# Mutating a minibinder against a PTS EIIA domain

The starting design is a 78-residue minibinder that lays two helices against a PTS EIIA type-2 domain-containing protein from Lentisphaerota. Structures and binding effects alike are computed predictions, with no experimental measurement behind them.

The target, possibly one domain of a larger protein: MRISELLQPPFLKVGLQAKEKEDVFEEMLDLFVDRGLIQDREAALQALFEREAKMSTGIAKWLALPHGKLEEARSLMMALGVSKTGIDYDSLDGEPVYVVLMVFAEVGNPGPHIEALAEISRLFSIPGFISEIRFAETAEAILDFIRKEET

The starting binder: DEELRKELEKLEQKFDIFFIAYFRKANRGGASEDDREEFERESKDFKEALELLQKRIENNESERDDFRERRRRRRHRR

In silico complex, binder last:
Amino acid sequence: MRISELLQPPFLKVGLQAKEKEDVFEEMLDLFVDRGLIQDREAALQALFEREAKMSTGIAKWLALPHGKLEEARSLMMALGVSKTGIDYDSLDGEPVYVVLMVFAEVGNPGPHIEALAEISRLFSIPGFISEIRFAETAEAILDFIRKEET
Amino acid sequence: DEELRKELEKLEQKFDIFFIAYFRKANRGGASEDDREEFERESKDFKEALELLQKRIENNESERDDFRERRRRRRHRR
């Protein structure tokens, strides 16, 4: 699985404006809605909140991983956002989130979703990886760093 | 089949819990190389089990479609 193939520049946003969890769900989701990849915005938001309610996805230092299954998804969809100021995500460690990686999975096609989550875990467990993403100045710098570590 | 879809959902939830537990451990610097290798192995096992369940659901749907198409063809040839 190559995360960099899912995270094309339109779905990489450096400079998130959101200050809290609900706002960042909407800001990130609109990367897909504004480009016509998701038609039912409210269903997508509900899927994110329903998953979040089971267990917070603010699960690692500086990182949140909101994800959910979406009936209209025809393939795995992924977006990454960087906040320079921090997001009050109600994370398990009580710290702000600076990197948000949102994933929408296809209902009834679990393989790609599992592969994506496993690769994300591998990448973000590499020492210094999240720091390189958090402090990147551009979407292309983020992509270059991800590509370097995927091999 | 609805029962197979429920089993698929349950297994996906089990993987989600497993994934969260590992990710938290790894990001606190507490995951060993053995933990990482186990996570990769278990993730493959979850993937294979879920894909097998999905194939069973798809096979059941294909069998229904094939039956309906054979009935339609018999009527058309009269």

On the binder's first helix, Phe15, Phe19, Ile20 and Phe23 cover a largely nonpolar target surface that includes Met55, Ile59, Leu65, Ile114, Leu117 and Phe124. The binder's Glu12 and Asp16 form salt bridges with the target's Lys69 and Arg51, respectively. The second helix follows the target from Gly108 to Ser121, with the binder's Lys47 pairing with the target's Glu115.

Each trial mutates the incumbent, the best binder so far, and is compared with it.

## Glycine in place of Ala26

How does glycine in place of Ala26 alter the interaction with the target?

The predicted interaction is diminished. Ala26, on the first helix, only grazes the target's Ser125, and the glycine variant cannot be placed reliably. So faint a contact explains little, though glycine's flexibility may unsettle the helix. The incumbent stays.

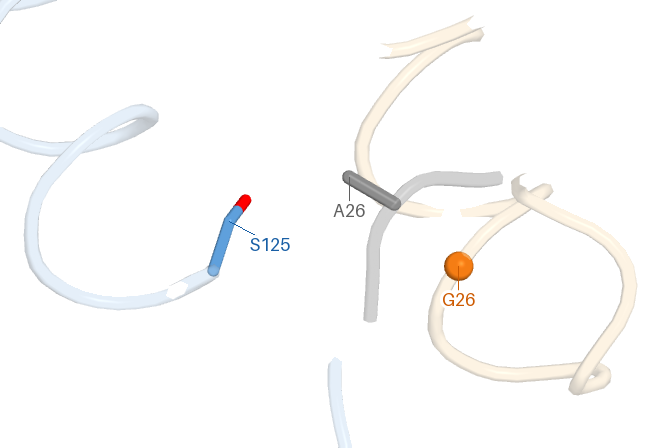
Glycine in place of Ala26 near the target's Ser125, with the old side chain gray, the new residue orange and the target blue. Dashes in these pictures mark polar contacts in a single prediction; the text goes by what most predictions agree on, which may be fewer bonds.

## Aspartates in place of Glu12 and Gln13

Do aspartates in place of Glu12 and Gln13 make the binder stickier?

No, it is predicted to be about equally sticky. On the first helix, the shorter Asp12 keeps the salt bridge to the target's Lys69 but gives up the packing against it. Asp13 turns a glancing contact with the target's Lys54 into a salt bridge. Gains and losses may cancel, and neither mutation is kept.

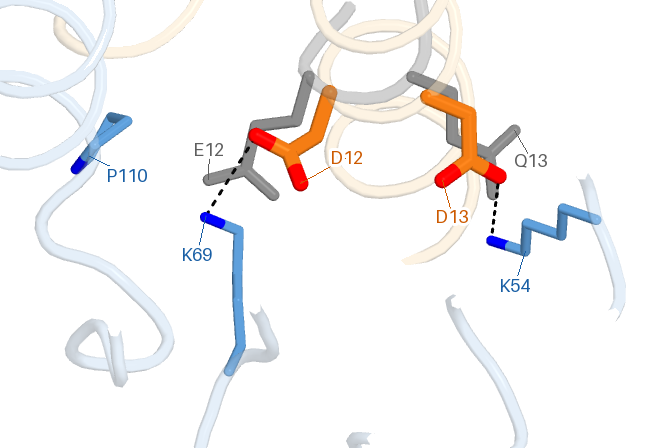
Aspartates in place of Glu12 and Gln13, with the target's Lys54, Lys69 and Pro110.

## Tyrosine in place of Phe19, phenylalanine in place of Leu50

With tyrosine in place of Phe19 and phenylalanine in place of Leu50, is binding tightened or loosened?

Loosened, by the look of the prediction. Phe19 rests among the target's Ile59, Leu65, Leu117 and Ser121, while Leu50, on the second helix, meets its Pro110 and Ile114. The variant has no dependable pose. Either the added hydroxyl or the bulkier ring could fit poorly, and both are dropped.

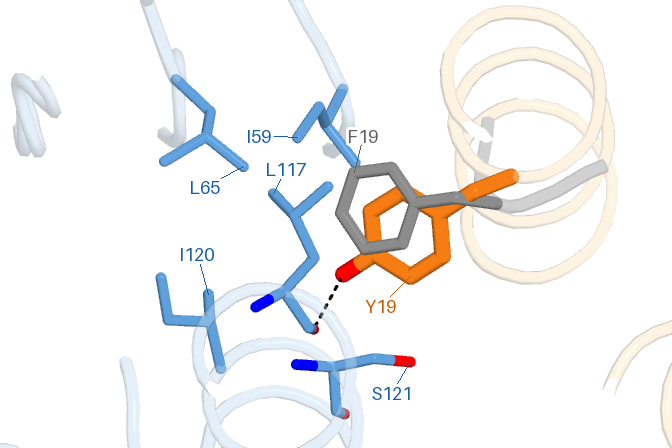
Tyrosine in place of Phe19, with the target's Ile59, Leu65, Leu117 and Ser121.

## Alanine in place of Gln54

Should I expect alanine in place of Gln54 to boost binding?

No, expect essentially no change. Gln54, on the second helix, lies against the target's loop residue Gly108, whereas alanine touches nearby Pro110. The glutamine's amide seems dispensable, but the incumbent stands.

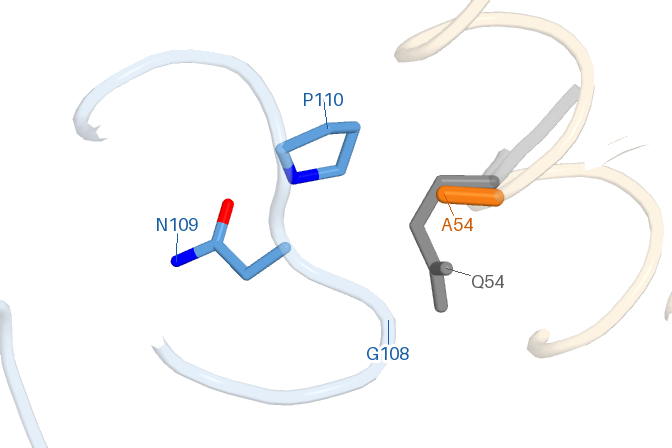
Alanine in place of Gln54, beside the target's Gly108, Asn109 and Pro110.

## Aspartate in place of Gln54

What does aspartate in place of Gln54 do to the interaction?

The modelled interaction is diminished, and aspartate is not kept. The variant's position on the target is uncertain. Since alanine is tolerated, losing glutamine's contact with the target's Gly108 is an unlikely cause. An unpartnered negative charge, or aspartate's poor fit in helices, is more plausible.

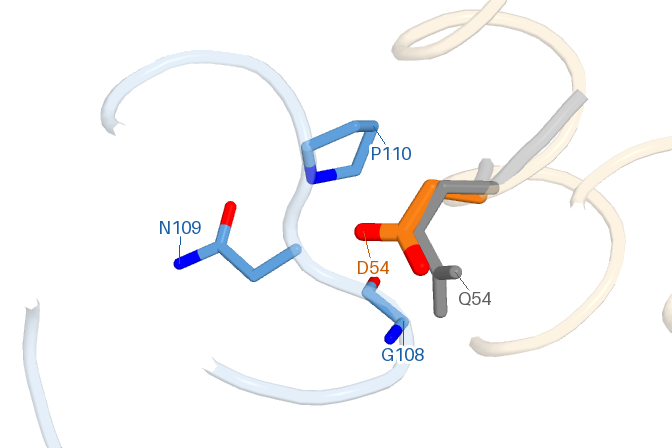
Aspartate in place of Gln54, beside the target's Gly108, Asn109 and Pro110.

## Isoleucine in place of Arg24

Is the binder stickier with isoleucine in place of Arg24?

No, about equally sticky in the prediction. Arg24 reaches from the first helix to the target's Ile59 and Leu92, while the shorter isoleucine only brushes Ile59. Neither arginine's reach nor its charge appears essential, though it stays.

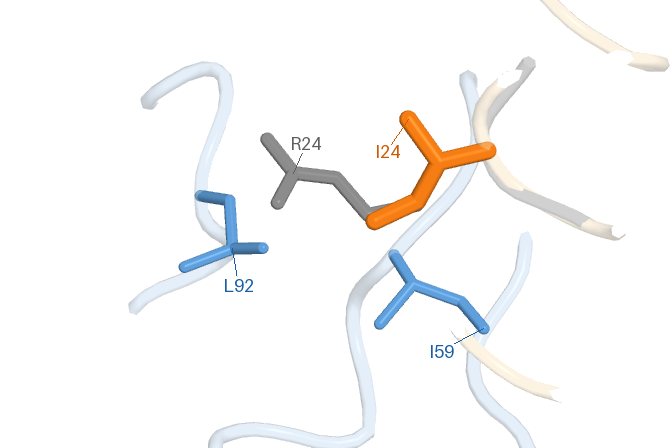
Isoleucine in place of Arg24, with the target's Ile59 and Leu92.

## Tyrosine in place of Arg24, lysine in place of Glu51

Do tyrosine in place of Arg24 and lysine in place of Glu51 tighten or loosen binding?

They are predicted to loosen it. A rigid ring replaces the flexible chain beside the target's Ile59 and Leu92, and the charge reverses where the second helix meets the target's Gly111. No trustworthy pose emerges to separate the effects, and both are discarded.

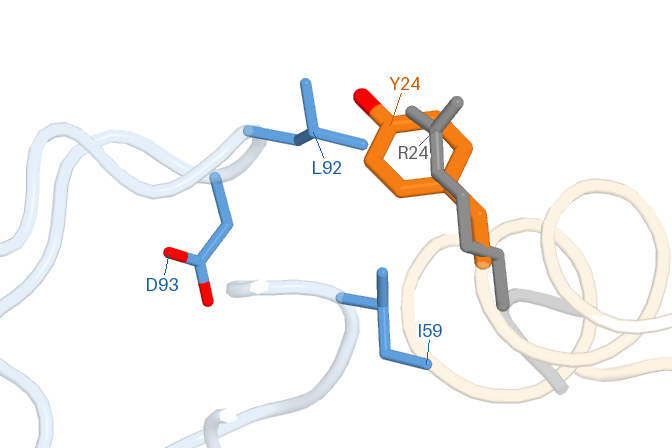
Tyrosine in place of Arg24, with the target's Ile59, Leu92 and Asp93.

## Methionine in place of Phe19

Is a boost in binding likely from methionine in place of Phe19?

No, expect a steep decline. Phenylalanine spans the target's Ile59, Leu65 and Leu117, and the methionine variant finds no convincing placement. Both side chains are hydrophobic, so the broad, flat shape of the ring probably matters. Phe19 remains.

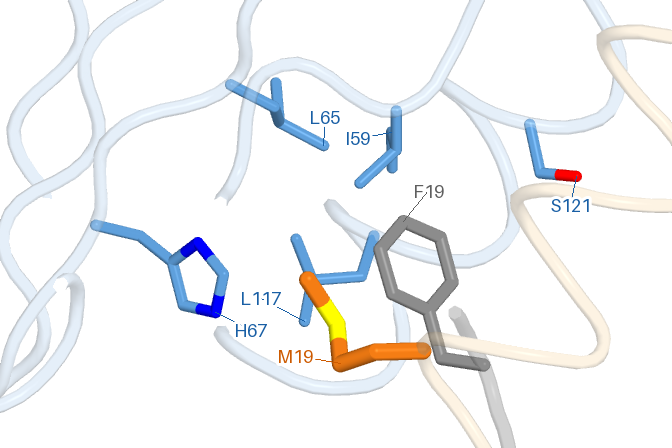
Methionine in place of Phe19, laid onto the earlier design's pose, with the target's Ile59, Leu65, His67, Leu117 and Ser121.

## Arginine in place of Glu9, methionine in place of Phe19

How do arginine in place of Glu9 and methionine in place of Phe19 affect the interaction?

The computed interaction is greatly diminished, and neither mutation is kept. Glu9, early in the first helix, has no lasting target contact, and the pose is again unresolved. Methionine alone causes a large decline, so arginine evidently offers no rescue.

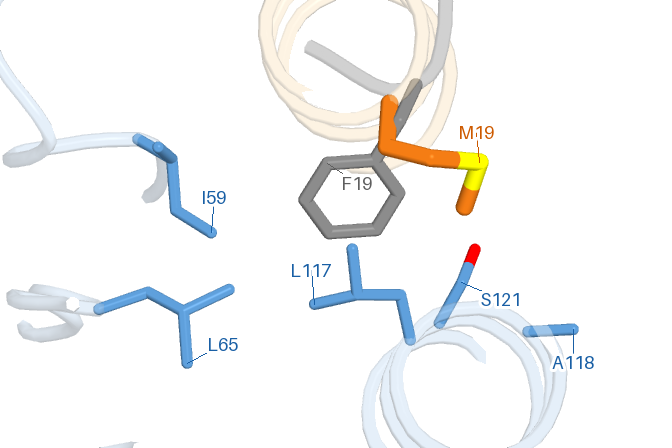
Methionine in place of Phe19, with the target's Ile59, Leu65, Leu117, Ala118 and Ser121.

## Methionine in place of Arg24, phenylalanine in place of Leu50

Do methionine in place of Arg24 and phenylalanine in place of Leu50 make a stickier binder?

No, a less sticky one is predicted, so the incumbent holds. The variant cannot be positioned with confidence. Position 24 tolerates isoleucine, and Phe50 appears in an earlier decline, which suggests crowding against the target's Pro110 and Ile114. Neither mutation is tested alone, however.

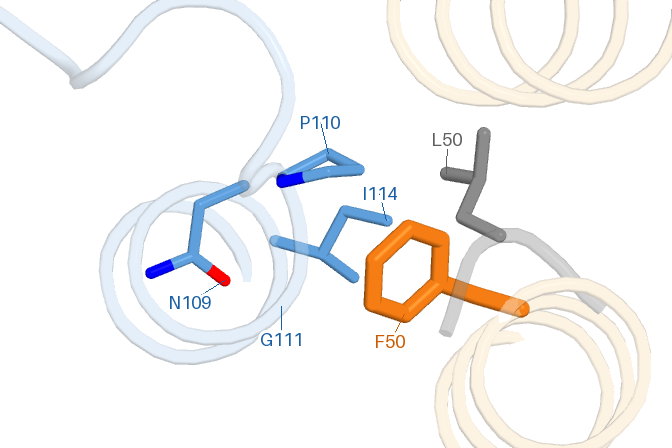
Phenylalanine in place of Leu50, with the target's Asn109, Pro110, Gly111 and Ile114.

## Leucine in place of Phe23

With leucine in place of Phe23, does binding tighten or loosen?

It tightens greatly in the prediction, and this variant becomes the incumbent. Phe23 touches the target's Ile59, Ala60, Leu63, Leu65, Ser121 and Phe124, of which leucine retains Ile59, Ser121 and Phe124. Along the same helix, Asp16 now nestles against the target's Arg51, Ile17 reaches its Met55, and Phe19 leaves its Ser121 and meets its His67. The smaller side chain may let the whole helix seat more comfortably, despite touching less itself.

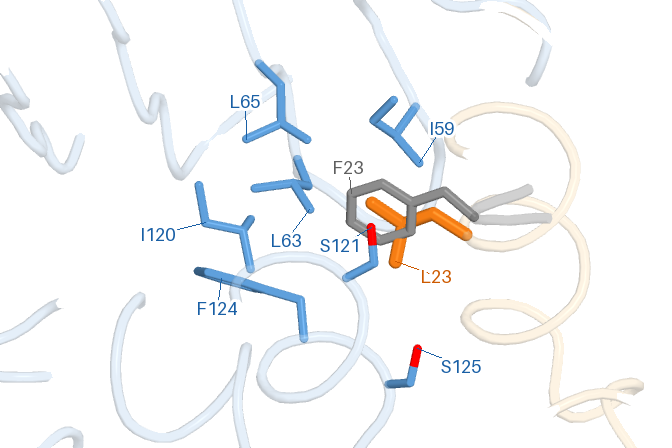
Leucine in place of Phe23, with the target's Ile59, Leu63, Leu65, Ser121 and Phe124.

## Glycine in place of Ala26, alanine in place of His76

Should I expect a boost from glycine in place of Ala26 and alanine in place of His76?

No, expect much the same binding, and neither is kept. Ala26 now rests against the target's Ser125. Glycine nearly loses that contact, but the binder's Tyr22 picks it up. Position 76, near the binder's end, makes no steady contact either way. Glycine's earlier cost thus seems to depend on the surrounding sequence.

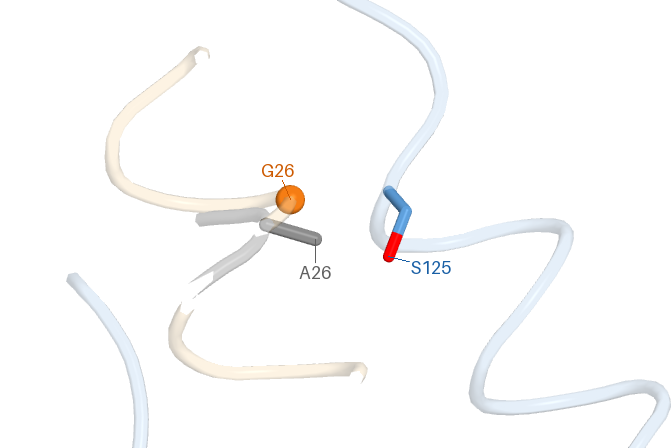
Glycine in place of Ala26, beside the target's Ser125.

## Threonine in place of Ala26, serine in place of Glu51

How is the interaction altered by threonine in place of Ala26 and serine in place of Glu51?

It is sharply diminished in the model. The contacts with the target's Ser125 and Gly111 disappear, and the binder shifts. Its Glu9 and Glu12 find new partners, but its Phe19 leaves the target's Leu65 and His67. Polar gains apparently cannot replace that central packing. Either mutation could drive the shift, and both are dropped.

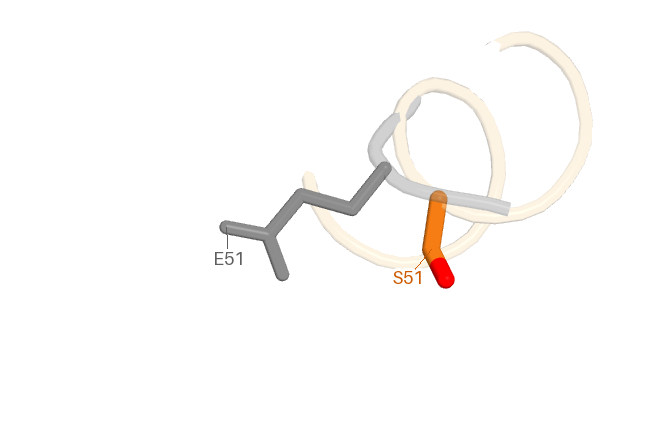
Serine in place of Glu51, with the old binder laid onto the new pose and no target residue close enough to draw.

## Methionine in place of Asp16

Does methionine in place of Asp16 make the binder stickier?

No, it is predicted to be far less sticky. Asp16 forms a salt bridge with the target's Arg51 and a hydrogen bond to its His67. Methionine's uncharged side chain can replace neither, and no reliable pose is found. Asp16 looks like a polar anchor, and it stays.

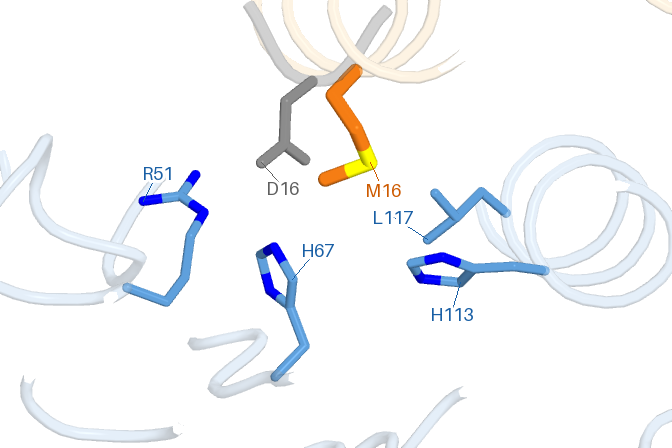
Methionine in place of Asp16, with the target's Arg51, His67, His113 and Leu117.

## Aspartate in place of Glu12, tyrosine in place of Phe19

Is binding tightened or loosened by aspartate in place of Glu12 and tyrosine in place of Phe19?

Much loosened, going by the prediction, and neither is kept. Asp12 preserves the salt bridge to the target's Lys69. Tyr19 leaves the target's Leu65 and His67 for Ile114 and Ala118, while still touching Leu117, which the binder's Phe15 loses. Because Asp12 is tolerated in an earlier pair, tyrosine is the likelier cause, perhaps because its hydroxyl fits poorly where phenylalanine sits.

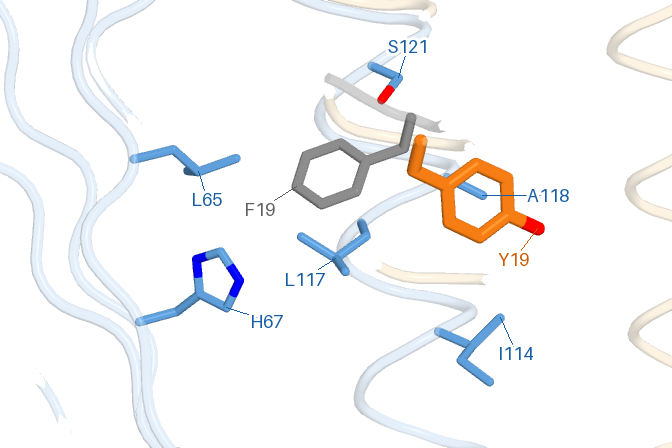
Tyrosine in place of Phe19, with the target's Leu65, His67, Ile114, Leu117 and Ala118.

## Isoleucine in place of Asn27, alanine in place of His76

Should I expect isoleucine in place of Asn27 and alanine in place of His76 to boost binding?

Yes, a boost is predicted, and both pass into the new incumbent. Asn27, on the first helix, hydrogen-bonds to the backbone of the target's Ala60 and touches its Lys61. Isoleucine trades that bond for nonpolar contact along the loop, at Ala60, Lys61 and Leu63. Position 76 remains out of steady contact, so Ile27 is the more plausible source of the gain, though no trial isolates it.

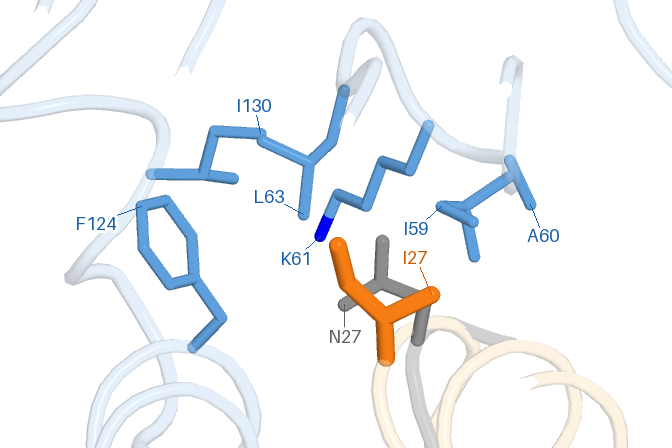
Isoleucine in place of Asn27, with the target's Ile59, Ala60, Lys61, Leu63, Phe124 and Ile130.

## Tyrosine in place of Phe15

How does tyrosine in place of Phe15 alter the interaction?

It leaves the predicted interaction essentially unaltered. Either ring lies against the target's Ile114 and Leu117, so this first-helix site seems to have room for a hydroxyl without profiting from it. The incumbent keeps Phe15.

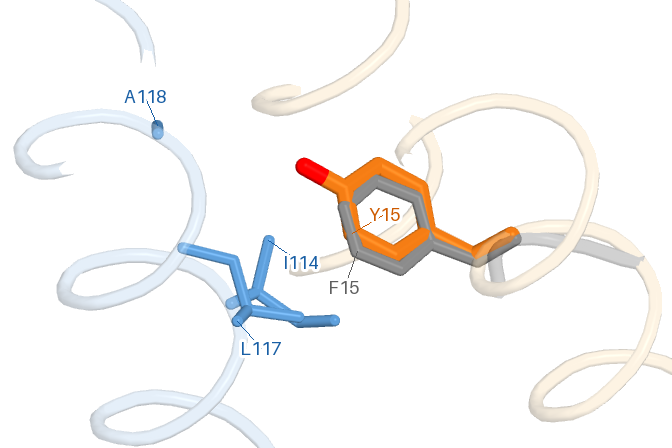
Tyrosine in place of Phe15, with the target's Ile114, Leu117 and Ala118.

## What does this target want from a binder?

The best design carries leucine in place of Phe23, isoleucine in place of Asn27 and alanine in place of His76. It is predicted to bind far better than the start, with a confidently modelled interface.

Its sequence: DEELRKELEKLEQKFDIFFIAYLRKAIRGGASEDDREEFERESKDFKEALELLQKRIENNESERDDFRERRRRRRARR

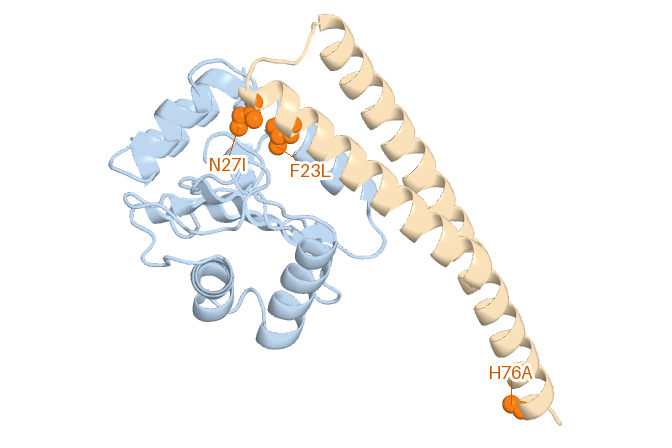
The final complex, with the target pale blue, the binder pale orange and the side chains that differ from the start as orange spheres.

The predictions favor a nonpolar stripe along the binder's first helix: an aromatic ring at 15, phenylalanine at 19 against the target's Leu65 and Leu117, leucine rather than phenylalanine at 23, and probably isoleucine at 27 against the loop from Ala60 to Leu63. Beside it, they favor aspartate at 16 for the target's Arg51 and His67, while either acid at 12 can pair with its Lys69.

The binder's Ile20, Phe39 and Lys47 also line the interface but are untested. Position 24 accepts isoleucine and position 54 accepts alanine, without predicted gain.

The predictions disfavor methionine at 16 or 19 and aspartate at 54, while glycine at 26 costs in one setting and helps in neither. Tyrosine at 19, phenylalanine at 50, threonine at 26, tyrosine or methionine at 24, and lysine or serine at 51 also warrant caution, though each appears only alongside another mutation.